# Mutations in a minibinder against V-type ATP synthase subunit F

Target, bacterial V-type ATP synthase subunit F: MKASRPRKFANACEIIIRKLSVMKIAIIGNPNSIKAFIALGVETFPIITREEGVDVLERIAKRDDLAAVFITENWAEELREALVMLESRALPAVVAIPSQLGPTGEGMRRLKRIVEQAVGSDILQT

Starting design, a 65-residue minibinder: PSEKAEKIIEPMMYNEADYIVVSRQLRELGDGPGIQILLDNLEQHYEGRQERLQKQLDEVRAAES

Co-folded model of the target and the binder:
């Protein structure tokens, strides 16, 4: 279970928070990796080729309305050189996420872990 | 605070604010496993960045004391 994040600057950030609250979130990845987020209405950038990825990153670099960009790990590695154009900036945050997000073994493993902690954590915590 | 320290403190403040805003927006979209994966990785990203910036700030303050 993840500990809560420190709130070192929460009150001092209030003006910045107001400014950022109108900004958007985008997700980059293969179509199958990100299709669940299309249904939720998150702005998505499906890519299949490196060239498409570079083009998307160049378009994102020209925008000023993105607070965060999530990118699947496989594309974060493939597009590392192009990502440099975003990494020097305060915004958007570029956050890598696992490549397999749908009803995969990862989601099932997390659910199984939660159930095991609820039912028999004393037996498993040695 | 010194000019060197301010160059570290400012990104720490922006990182905190961005985390708050993005996590709030993600929670407004839903609470399914896809959203939770984004939230978990977002948290790890910002915790890692704040730890690195805090270490840099500590080093600057030690050198200036």

The site was largely hydrophobic. Binder helix 1 ran along the target helix bearing Phe9, Cys13, Ile16, Ile17 and Leu20, and reached target Ile25. Binder helix 2 covered target Ile27, Phe37, Phe70, Val95 and Ile97. All structures and outcomes described here are computed predictions, untested by experiment. Each variant was made from and compared with the working design, the best one up to that point.

## 1. I9Q

The I9Q variant ranked far worse than the starting design. Neither side chain held a steady target contact, but the binder shifted, separating its Ala17 from target Ile16 and its Val22 from target Ala68. Binder Ile9 may support the interface indirectly, through the binder's own fold.

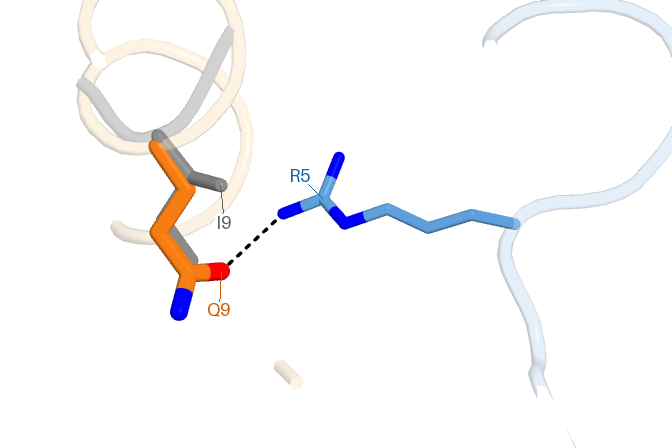
I9Q near target Arg5, with the old binder laid onto the new pose, the old side chain gray, the new one orange and the target blue. Throughout, dashed lines are the polar contacts of just the one model drawn; the text follows the consensus of the predictions, so the two can differ.

## 2. E16I/Y19H/H45R/Q54Y

With E16I/Y19H/H45R/Q54Y, the modelled interface deteriorated. Binder Arg45 kept histidine's contact with target Val95, reached target Ala93 and hydrogen-bonded to the backbone of target Val94. Binder Tyr14 also gained target Ala90, while the other mutated positions stayed off the interface. These added contacts did not explain the decline.

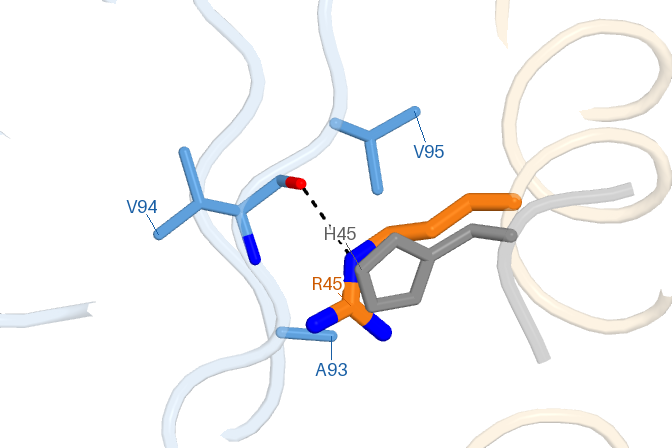
H45R beside target Ala93, Val94 and Val95.

## 3. L29K

L29K was expected to give a far weaker binder, and the variant could not be placed reliably on the target. Leu29, in binder helix 1, had only grazed target Leu40 and Val42. A charge may be poorly tolerated beside these nonpolar residues, or the leucine may help hold the binder's helices together.

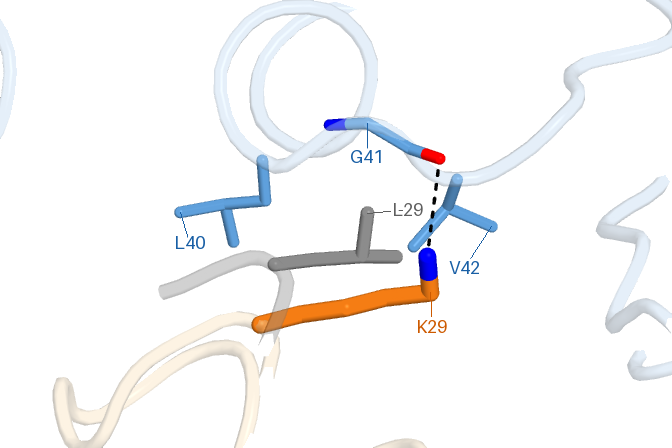
L29K beside target Leu40, Gly41 and Val42.

## 4. Y19E/I35W

Y19E/I35W ranked far worse and left the binding mode uncertain. Binder Ile35 had rested against target Leu40, whereas binder Tyr19 had no stable partner. Tryptophan may be too bulky for this spot on helix 2, although its effect was not separated from that of the new glutamate.

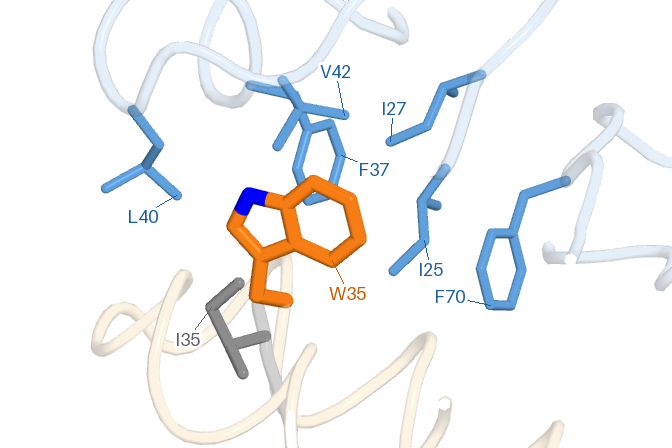
I35W laid onto the earlier pose, near target Phe37, Leu40 and Val42.

## 5. V21N/V22E

The modelled interface deteriorated sharply with V21N/V22E, and no dependable pose emerged. On helix 1, binder Val21 had covered target Ile17 and Leu20, and binder Val22 had met target Ile25, Ala67 and Ala68. Burying an amide and a carboxylate there would probably cost them their hydration with little in return.

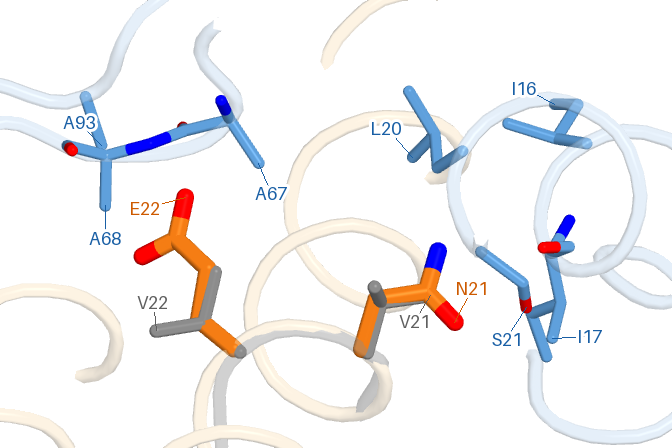
V21N/V22E laid onto the earlier pose, near target Ile17, Leu20, Ala67 and Ala68.

## 6. Y14L/D18I/Q25K/Q50M

Y14L/D18I/Q25K/Q50M ranked better and became the working design. Binder Ile18 kept aspartate's contact with target Leu91 and added target Leu20, while binder Leu14 took over tyrosine's contact with target Ile16. Binder Lys25 retained the hydrogen bonds to the backbone of target Ser21 and Met23, but leaned on Met23 instead of target Ile25. Binder position 50 stayed off the interface, and a shift in pose parted binder Ala17 from target Ile16.

Replacing a charge with a hydrocarbon between two leucines was a plausible source of the gain, but no mutation was tested alone.

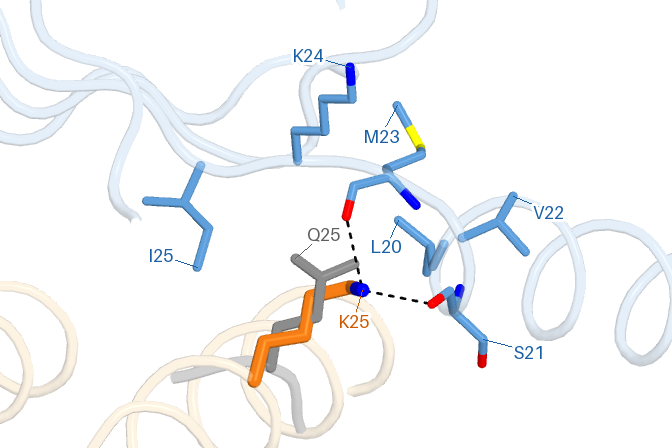
Q25K beside target Ser21, Met23 and Ile25.

## 7. K25Q/N41Y

A far weaker binder was predicted for K25Q/N41Y. The pose shifted, and binder Gln25 hydrogen-bonded to the backbone of target Leu20 and Ser21, giving up target Met23. Binder Tyr41 kept asparagine's contact with target Ile97 and added target Pro98. Either the loss of lysine or the bulk of the ring could have moved the binder unfavorably.

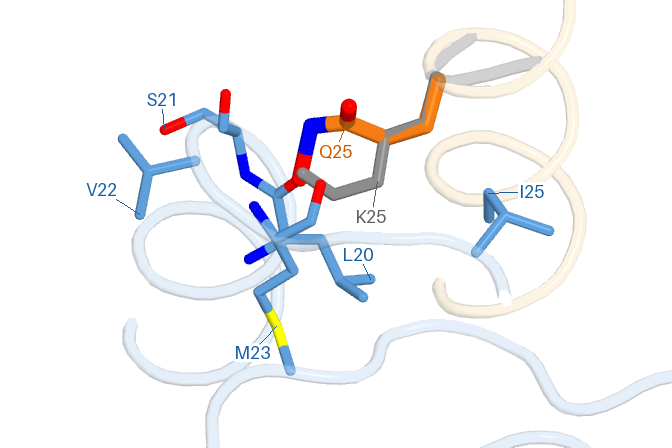
K25Q near target Leu20, Ser21 and Met23, with the old binder laid onto the new pose.

## 8. E10M

E10M improved the modelled interface and was carried forward. Neither residue at this helix 1 position touched the target steadily in this comparison, so the benefit appeared indirect. As the pose shifted, binder Leu14 gained target Ala90, binder Val22 exchanged target Ala67 for Ile25, and binder Lys25 stopped packing against target Met23.

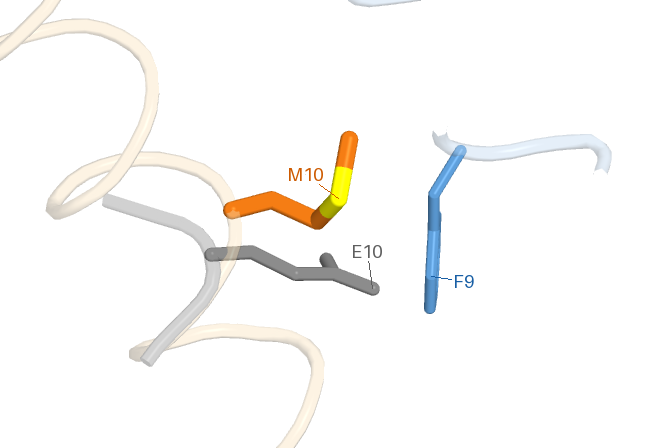
E10M beside target Phe9.

## 9. E6K/L38V

E6K/L38V ranked far below the working design. Binder Leu38 had nestled among target Ile27, Phe37, Phe70 and Ile97, and the shorter valine no longer reached Ile27. Binder Lys25 lost target Ile25, although binder Leu29 and Ile35 gained target Val42 and Phe37, respectively. An underfilled pocket was a likely cause, but the charge reversal at binder position 6, which had no steady contact, may have contributed.

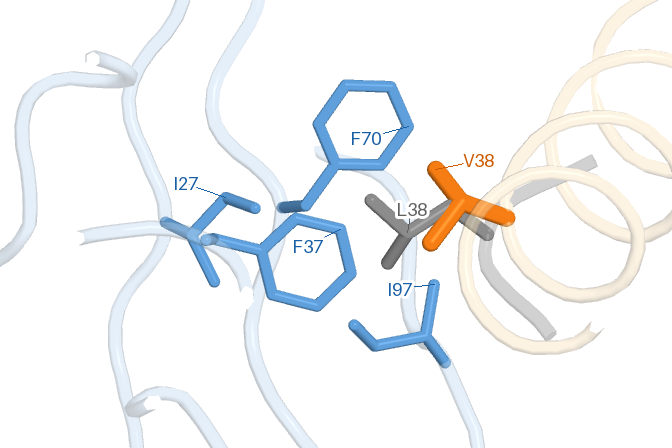
L38V among target Ile27, Phe37, Phe70 and Ile97.

## 10. E6M/A17I/V22E/L42E

The E6M/A17I/V22E/L42E variant was expected to bind far more weakly and had no reliable pose. Binder Val22 had contacted target Ile25 and Ala68, and binder Leu42 had lain against target Phe70, so both glutamates probably faced nonpolar surface. Binder Ala17 had only brushed target Ile16 and Leu20, and binder Glu6 had no steady partner. The share of each mutation was unresolved.

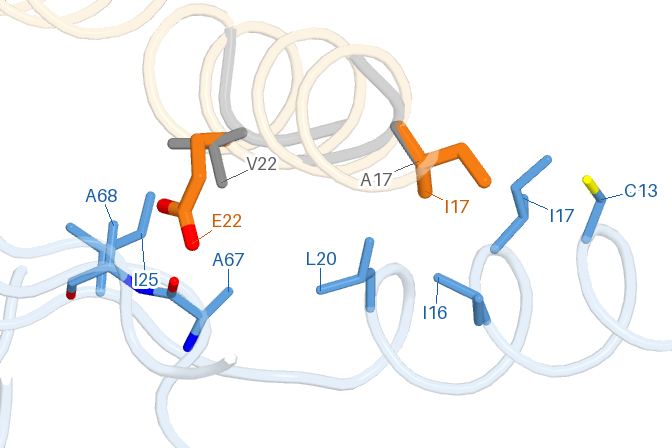
A17I/V22E laid onto the earlier pose, near target Ile16, Leu20, Ile25 and Ala68.

## 11. L29Q/L38K/N41A/L42K

L29Q/L38K/N41A/L42K caused a severe deterioration of the modelled interface, leaving the binder's placement uncertain. Lysines replaced both helix 2 leucines that had covered target Phe70, in a patch with no acidic partner for them. This mismatch probably mattered, though binder Leu29 and binder Asn41, a neighbor of target Ile97, were also replaced.

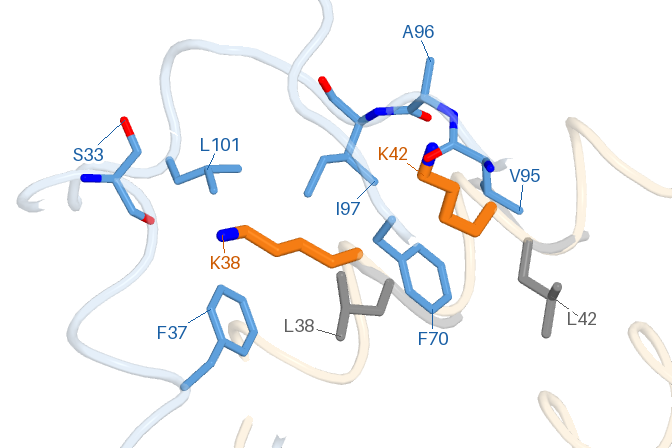
L38K/L42K laid onto the earlier pose, near target Phe37, Phe70 and Ile97.

## 12. N41S/M50Q

N41S/M50Q was expected to be a stronger binder and became the working design. The smaller binder Ser41 still touched target Ile97, and binder position 50 returned to glutamine, still without a steady contact. Farther away, binder Met13 gained target Cys13. A compact residue at position 41 may let helix 2 settle more comfortably, but the contacts did not show which mutation helped.

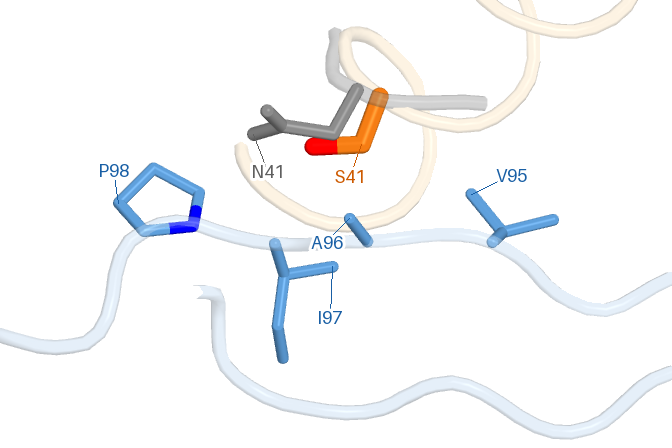
N41S beside target Val95, Ala96, Ile97 and Pro98.

## 13. E6P/M13G/L29V/L42F

E6P/M13G/L29V/L42F ranked far worse and yielded no trustworthy pose. In the working design, binder Glu6 formed a salt bridge with target Lys8 and touched target Phe9, while binder Met13 covered target Phe9 and Cys13. Proline and glycine removed those side chains and may have destabilized helix 1. The larger binder Phe42, where leucine had met target Phe70, and the shorter binder Val29 were further possible causes.

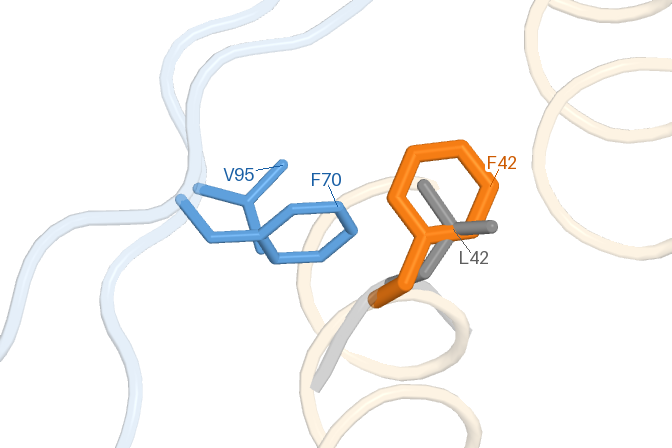
L42F laid onto the earlier pose, near target Phe70 and Val95.

## 14. I9L/L26A/L29V/S41E

Predicted binding was far weaker for I9L/L26A/L29V/S41E, whose position on the target was uncertain. Alanine removed most of the binder Leu26 side chain that had met target Ile25, and binder Glu41 put a charge where serine had touched target Ile97. The mutations at binder positions 9 and 29, with little direct contact, may have disturbed internal packing.

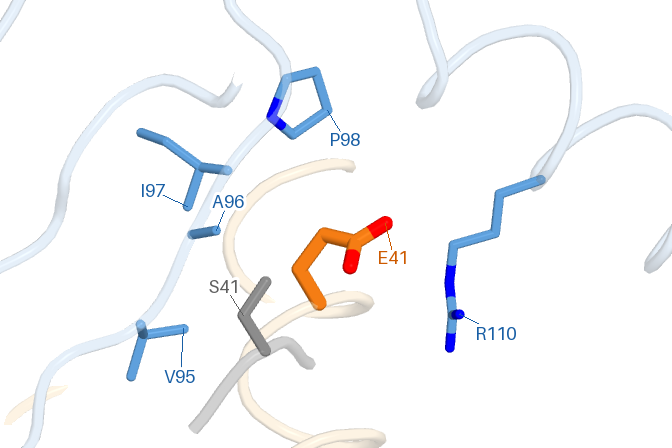
S41E near target Ile97, Pro98 and Arg110.

## 15. L14F/L42V

The modelled interface deteriorated with L14F/L42V. Binder Phe14 kept target Ala90 and added target Ile16 and Leu91, and binder Val42 still reached target Phe70. Binder Ala17 regained target Ile16, while binder Lys25 lost target Ile25. Valine may cover Phe70 less fully than leucine, but the contacts gave no clear explanation.

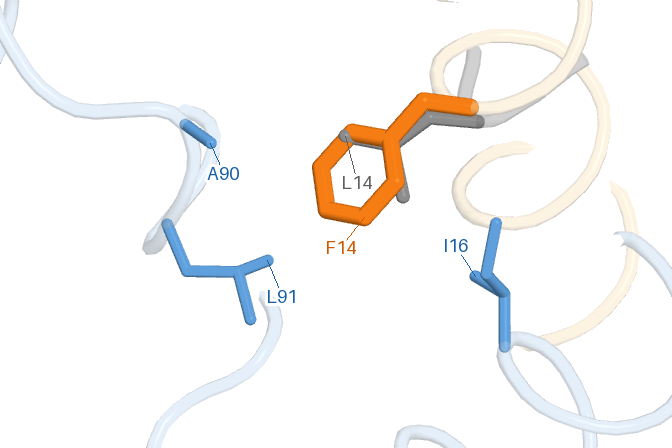
L14F beside target Ile16, Ala90 and Leu91.

## 16. I37M/S41F

I37M/S41F ranked worse. Binder Met37 kept target Pro98 but exchanged target Leu101 for Phe37, and binder Phe41 extended beyond target Ile97 to Pro98 and Arg110. On helix 1, binder Ile18 lost target Ala93 and binder Val22 lost target Phe70. Added bulk on one helix may therefore have loosened the fit of the other.

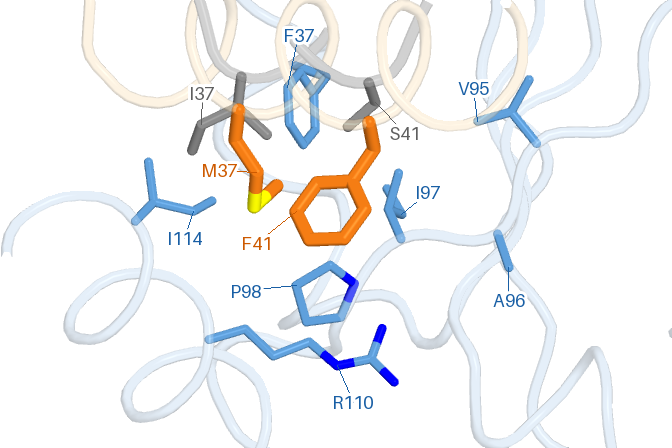
I37M/S41F near target Phe37, Ile97, Pro98 and Arg110.

## Final design

Variant 12 was the best overall and ranked far better than the starting design. It carried E10M/Y14L/D18I/Q25K/N41S, and in its modelled complex binder Met10 rested against target Phe9.

Final sequence: PSEKAEKIIMPMMLNEAIYIVVSRKLRELGDGPGIQILLDSLEQHYEGRQERLQKQLDEVRAAES

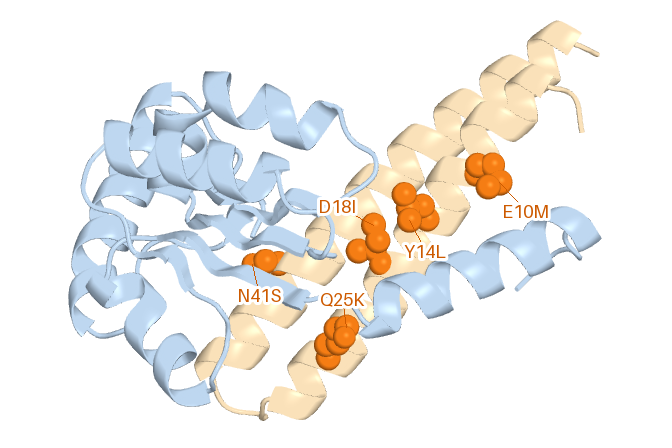
The final complex, with the target pale blue, the binder pale orange and side chains that differ from the start as orange spheres.

## What the target wants from a binder

On helix 1, the predictions favored a nonpolar face: binder Met10 and Met13 at target Phe9, binder Leu14 and Ile18 at target Ala90 and Leu91, and binder Val21, Val22 and Leu26 across target Ile17, Leu20 and Ile25. Polar contacts flanked this face, from binder Glu6 to target Lys8, binder Arg24 to target Ser21, and binder Lys25 to the backbone of target Ser21 and Met23.

On helix 2, they favored binder Leu38 and Leu42 over target Phe70, binder Ile35 and Ile37 alongside, and a small residue at binder position 41, with binder His45 bonding to the backbone of target Val94. Binder Ile9 and Leu29 were worth keeping despite little direct contact.

The predictions disfavored variants with charges at binder positions 22, 29, 38 or 42, shortened interface leucines, or aromatic rings at binder positions 35 or 41, although most of these mutations were tested in combination. Extra contacts alone did not ensure a better rank.